User: The target is a bacterial phytanoyl-CoA dioxygenase: MDHLIMKQKTTRQTYLDKGFVCLRKFLDAREIAICQEKIREFIEGLIPQLPRDHVFYEDRETLSTLKQIQQMQDHCPWCDEFMNGKPRALAEELMGKGVVASNMQYFNKPPLAGRPTPPHQDGYYFKLHPPEALTMWLALDEVNEENGCIRYVSGSHRDGLRPHGPTGTLGFSQGVTDFGRPEDLSREEVVHAAPGDLLVHDSMTIHRAEGNTSASRNRRALGFIFYSEDAQEDERAKEDYRREAQRQQEGKI

The starting nanobody, numbered sequentially along its chain, is: QVKLEESGGGLVQAGGSLRLSCAASGSTFGISDMGWFRQAPGKEREFVADISLIRGSTYYADSVKGRFTIYRDNYKNTVYLQMNSLKPEDTAVYYCNAFAMKPFLVYWGQGTQVTVSS

Modelled complex:
Amino acid sequence: MDHLIMKQKTTRQTYLDKGFVCLRKFLDAREIAICQEKIREFIEGLIPQLPRDHVFYEDRETLSTLKQIQQMQDHCPWCDEFMNGKPRALAEELMGKGVVASNMQYFNKPPLAGRPTPPHQDGYYFKLHPPEALTMWLALDEVNEENGCIRYVSGSHRDGLRPHGPTGTLGFSQGVTDFGRPEDLSREEVVHAAPGDLLVHDSMTIHRAEGNTSASRNRRALGFIFYSEDAQEDERAKEDYRREAQRQQEGKI
Amino acid sequence: QVKLEESGGGLVQAGGSLRLSCAASGSTFGISDMGWFRQAPGKEREFVADISLIRGSTYYADSVKGRFTIYRDNYKNTVYLQMNSLKPEDTAVYYCNAFAMKPFLVYWGQGTQVTVSS
Repeated sequence: MDHLIMKQKTTRQTYLDKGFVCLRKFLDAREIAICQEKIREFIEGLIPQLPRDHVFYEDRETLSTLKQIQQMQDHCPWCDEFMNGKPRALAEELMGKGVVASNMQYFNKPPLAGRPTPPHQDGYYFKLHPPEALTMWLALDEVNEENGCIRYVSGSHRDGLRPHGPTGTLGFSQGVTDFGRPEDLSREEVVHAAPGDLLVHDSMTIHRAEGNTSASRNRRALGFIFYSEDAQEDERAKEDYRREAQRQQEGKI
Repeated sequence: QVKLEESGGGLVQAGGSLRLSCAASGSTFGISDMGWFRQAPGKEREFVADISLIRGSTYYADSVKGRFTIYRDNYKNTVYLQMNSLKPEDTAVYYCNAFAMKPFLVYWGQGTQVTVSS
């Protein structure tokens, strides 16, 4: 008990200080193997039952180009139970309050085709008030700079929302427009991961991801988004974003 | 490219009901919200209802709350607006709207006329 309590405090202290934390072997070898099998079963068996706006293929005629799945917890009892187990318990510890399980996601950067993810803050997309949310990222593959690892700007969660604008990147059309300040680069940490490692970041932490330049390795991960019990969707912010998107469309054409 | 096709408009007596449909086709991945706006002659286009396609949460203008219900069909990329207890003030062209966070685009339908007679 003492070891667990001390470990949780150390983990939470790191998270609060840096805006992210890495938990090595969050799933042990047996747990990650079960998880990988369940995800394989999901992809092979449940995708035909999903809304088309919840599944993304680079080429819908080529099944191996699957890149994203959304809302897995709504379609899979195992996924729902898993998200509400160890991930939820950790989210409550890190936030110090109850949470809402918002979205379980699948991500893949396939070999040679996975493009870099531009620098951004998840809170820009979540549109919450207060912006109290976190994203968990569970590695399903070995991850390093060659195949699409994540870079976090340590402490950036304390600096508020940066300006976001068009990036030209499919899937992440809005990113931090003034990224590249000396402090962004000096505080950036490159994070490698093994299967079963969990990365967790605050919704306001600036992060980006490498592209996948490996010849043969995938970079697959599961995402888990939790909102604090106090966070509410900001409908005015949603409307402002809709109007901004309209303006950007008109400026292009 | 996303195309939105509305249907279900028409003429109805006050107190009656209509159901509008909006079918989305094309490159629909990334649409996070769908909803309805309306425009009466000589007035600005106004918000009616919205549904998050990610979370399923719904939001309504005060003028329609309790009378209108927005919901989706998960398998057809179709959103519906059930309009009950219709009033002459609900007469307008109703436009389907979709918002995609990625690639950060807004789409509009052509509109469908709803006319509520006394």

Expert: All structures and mutation effects discussed here are computed predictions, not measurements.

User: What does F104Y/L105D do to the nanobody?

Expert: F104Y/L105D is predicted to weaken binding greatly. In the starting CDR3, F104 lies against target Q174, Y241, E244, A245 and Q248, while L105 meets target Q249. The variant has no reliable pose. Added polarity may suit this largely helical surface poorly, but neither mutation can be blamed alone.

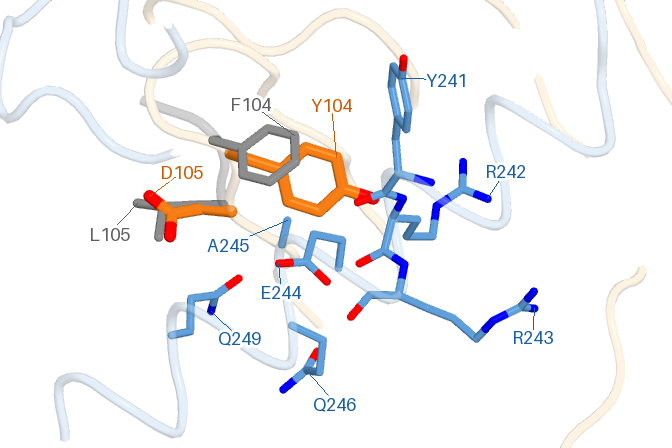
F104Y/L105D overlaid on the earlier pose near target Y241, A245 and Q249, with old side chains gray, new ones orange and target residues blue. Throughout, dashed lines are the polar contacts of just the one model drawn; the discussion ignores those that don't recur across predictions.

User: What about D50E in CDR2?

Expert: Predicted affinity is much lower with D50E. Binder D50 forms a salt bridge with target R242 while sitting near the negative target E235. The variant cannot be placed confidently, but a longer acid may fit badly between these charges.

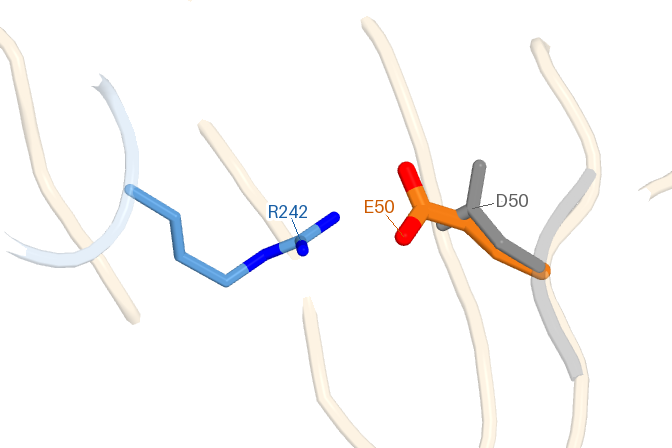
D50E overlaid on the earlier pose beside target R242.

User: And L53I?

Expert: L53I is computed to be favorable and joins the baseline. This CDR2 leucine makes a backbone hydrogen bond to target H54, whereas isoleucine only grazes target D53 and H54. The contacts do not explain the gain.

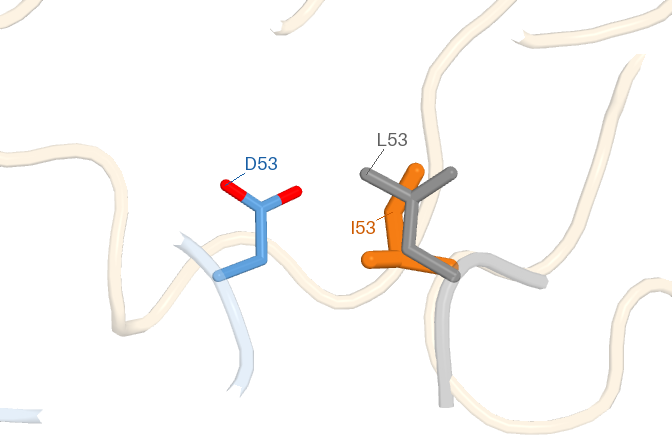
L53I beside target D53.

User: How does M101I fare?

Expert: M101I sharply reduces predicted binding. In CDR3, M101 rests against target Y124, Y125 and Y241, and its backbone bonds to target S173. No dependable pose emerges with isoleucine in this baseline, leaving the cause unclear.

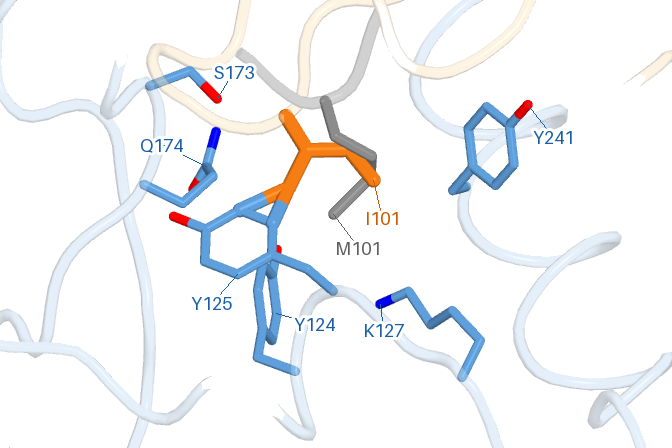
M101I among target Y124, Y125, S173 and Y241.

User: What happens with P103E?

Expert: P103E is predicted to strengthen binding and is kept. The proline hardly reaches target S173. Glutamate contacts target L170, hydrogen-bonds to the target G171 backbone and bonds through its own backbone to S173, as binder K102 now does too. Replacing proline may let CDR3 pair better with this loop, outweighing a few contacts lost elsewhere.

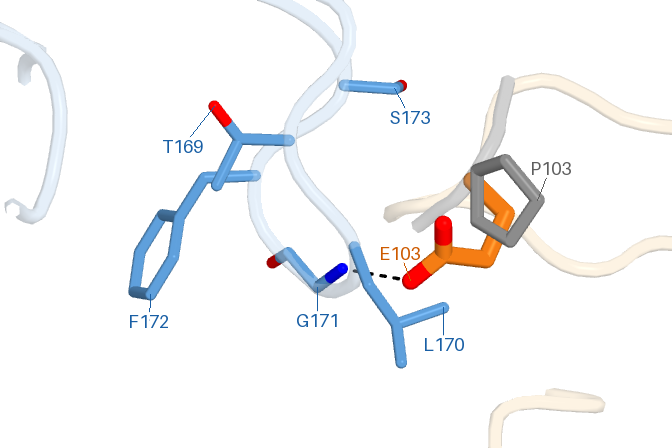
P103E along the target loop from T169 to S173.

User: And F104Q?

Expert: F104Q is computed to be highly unfavorable. Glutamine hydrogen-bonds to target Q174 and still meets Y241 and A245, but loses the ring's contacts with target E244 and Q248. A polar bond apparently cannot replace broad nonpolar packing here.

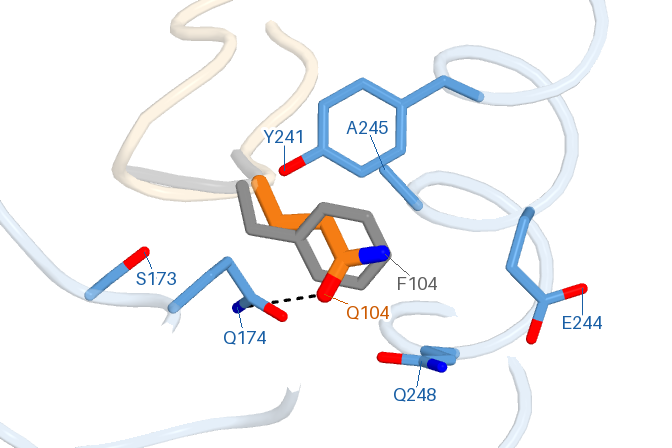
F104Q near target Q174, Y241, E244 and Q248.

User: What does G26A/F99S do?

Expert: G26A/F99S lowers predicted affinity substantially. In CDR1, position 26 loses a faint contact with target R52. In CDR3, F99 leans on target Y241 and R242, whereas serine only brushes R242. Lost hydrophobic bulk is a plausible cause, though the mutations are not separated.

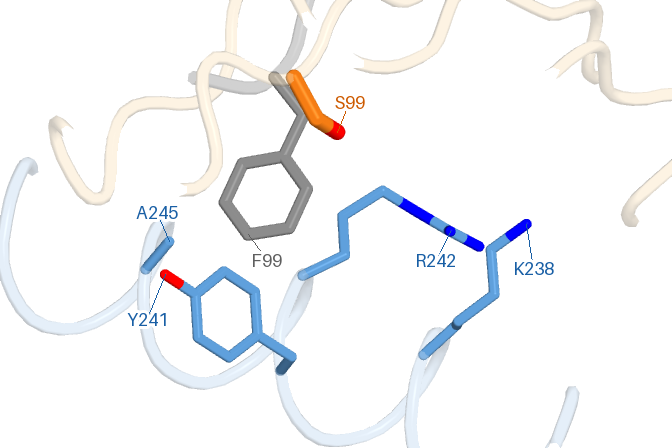
F99S near target K238, Y241 and R242.

User: How about D33T/F104K?

Expert: Predicted binding is greatly reduced by D33T/F104K, with no trustworthy pose. The variant removes the CDR1 acid that pairs with target K238 and puts a flexible cation in place of the ring against target Y241. Either loss could matter.

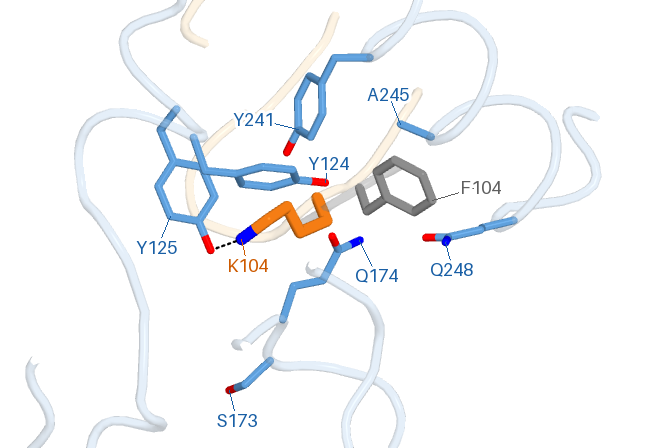
F104K near target Q174, Y241 and A245.

User: And F99L/L105K?

Expert: F99L/L105K improves predicted binding and becomes the baseline. Leucine 99 retains contact with target Y241 and R242 and adds K238, while lysine 105 only skims target A245 and Q249, loosening the old Q249 contact. Binder D50 also gains a salt bridge to target K238. Position 99 seems not to need an aromatic ring, but the credit belongs to the pair.

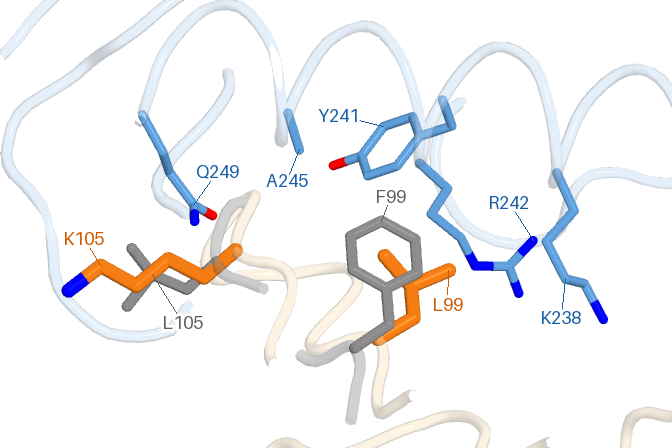
F99L/L105K along the target helix from K238 to Q249.

User: What comes of A100H/M101I?

Expert: Predicted affinity is higher with A100H/M101I, and both carry forward. Position 100 has no stable target contact before or after. I101 keeps methionine's current packing on target Y125, K127 and Y241, while binder R55 gains contacts with target F126 and L128. Since M101I alone was unfavorable earlier, its effect seems to depend on H100 or the intervening mutations.

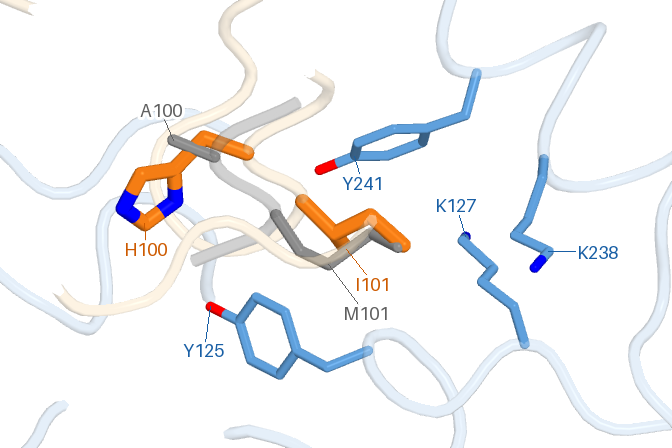
A100H/M101I near target Y125, K127 and Y241.

User: What about D33A/I101M?

Expert: D33A/I101M is predicted to weaken binding. Alanine gives up the salt bridge to target K238, while methionine touches the same residues as isoleucine. That points toward the lost charge pair, without isolating it.

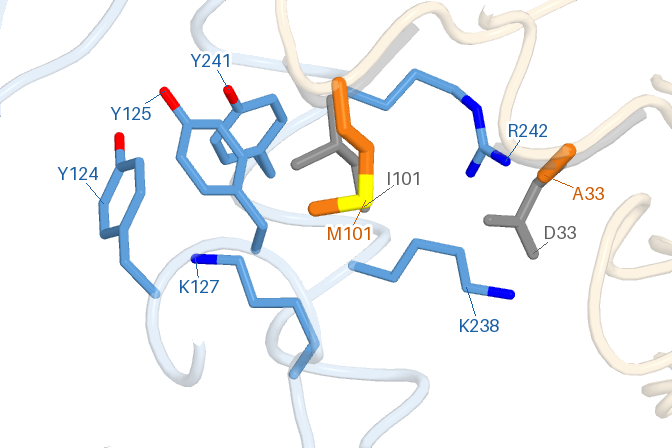
D33A/I101M near target Y125, K127, K238 and Y241.

User: And K102T/V106G?

Expert: K102T/V106G is computed to be strongly unfavorable. Binder K102 lies along target Y125 and G171, and binder V106 against target R242, A245 and Q246. Shortening both may deprive CDR3 of support, though there is no reliable pose to confirm this.

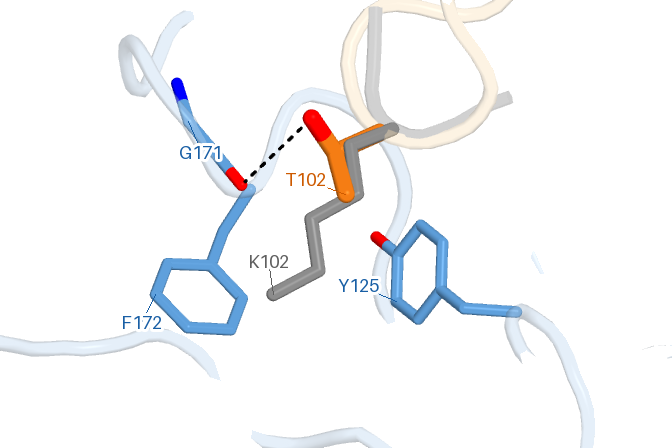
K102T near target Y125, G171 and F172.

User: How does T28F/S52K compare?

Expert: T28F/S52K reduces predicted binding. Both original residues make only glancing contact. Now F28 packs against target D53, and K52 forms a salt bridge with target E233 but approaches the positive target K238. Binder R55 loses contacts with target F126, L128 and E233, so the new interactions may displace better ones.

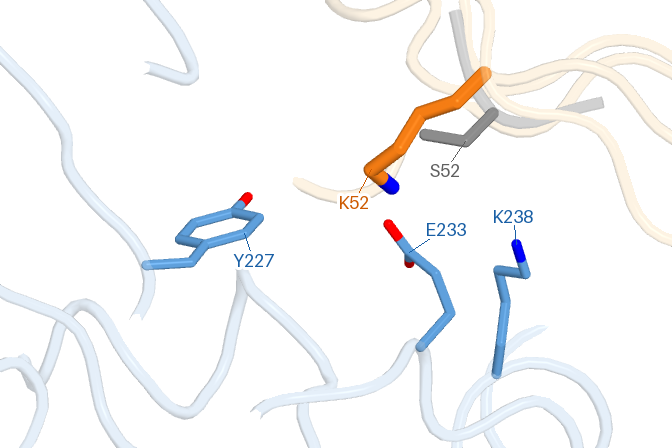
S52K near target Y227, E233 and K238.

User: What does R55K/K102L do?

Expert: Predicted affinity falls steeply with R55K/K102L. Lysine keeps the charge but loses arginine's salt bridge to target E233, its bond to the target F126 backbone and its packing on target L128 and Y227. Leucine 102 loses the backbone bonds to target S173. Both sites loosen, so either could be responsible.

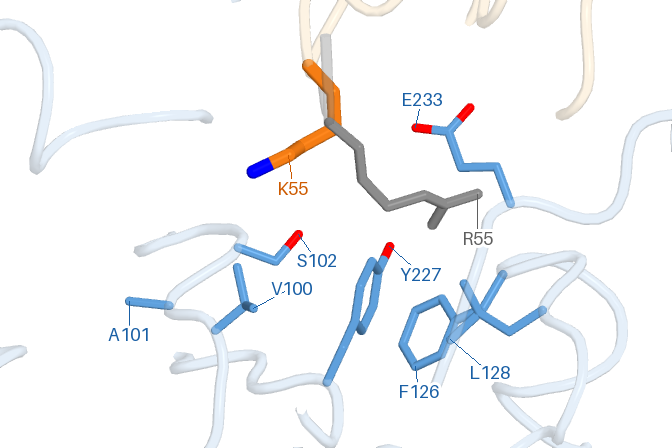
R55K near target F126, L128, Y227 and E233.

User: And E103G?

Expert: E103G is computed to be unfavorable. The hydrogen bonds to target G171 and S173 disappear, leaving a marginal contact like proline's. This suggests that glutamate contributes more than simply the removal of proline.

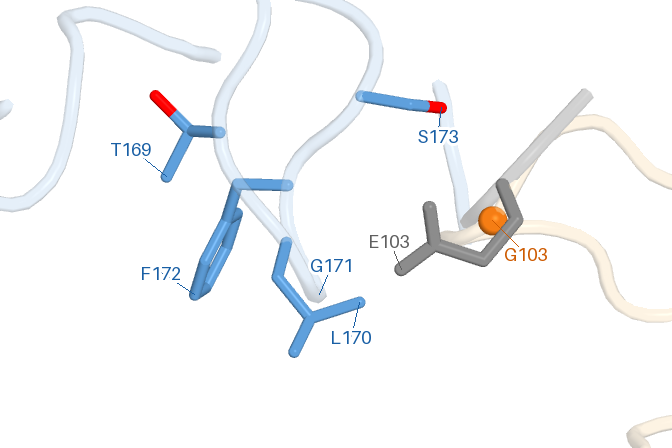
E103G beside target G171 and S173.

User: What about F104H?

Expert: F104H is predicted to weaken binding severely. Histidine keeps contact with target Q174, Y241 and A245 and hydrogen-bonds to Y241, but like glutamine it misses target E244 and Q248. A smaller, more polar ring appears insufficient.

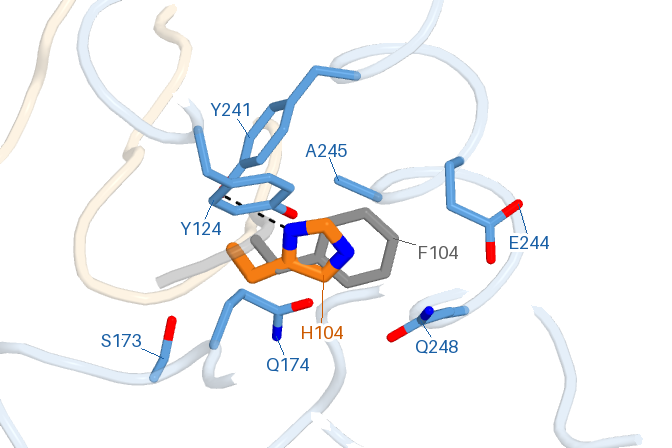
F104H near target Q174, Y241, E244 and Q248.

User: Which design is best overall?

Expert: The baseline carrying L53I/F99L/A100H/M101I/P103E/L105K, whose predicted binding is much stronger than the starting design's: QVKLEESGGGLVQAGGSLRLSCAASGSTFGISDMGWFRQAPGKEREFVADISIIRGSTYYADSVKGRFTIYRDNYKNTVYLQMNSLKPEDTAVYYCNALHIKEFKVYWGQGTQVTVSS

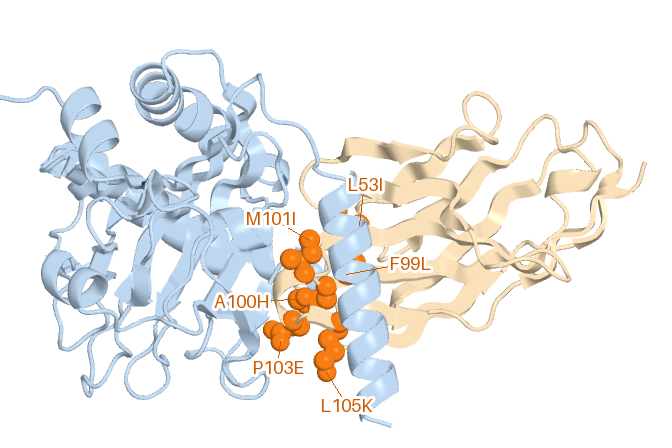
The final complex, with the target pale blue, the binder pale orange and side chains that differ from the start as orange spheres.

User: What does this target want from a binder?

Expert: The predictions favor a CDR3 that spans the target helix around Y241 and the target loop around S173. The clearest preferences are phenylalanine at binder position 104 for broad packing and glutamate at 103 for hydrogen bonds to that loop. Hydrophobic L99, I101 and V106, along with K102, support this arrangement, although their evidence comes mostly from paired mutations.

Elsewhere, they favor short acids at binder positions 33 and 50 facing target K238 and R242, and arginine at 55 facing target E233. Binder F29 covers the patch around target F56, but no variant tests it.

They disfavor polar replacements at 104, glutamate at 50 and glycine at 103, and probably very small residues at 99 or 106. Even conservative swaps can be costly, and a new hydrogen bond or salt bridge need not raise predicted affinity when existing packing is lost.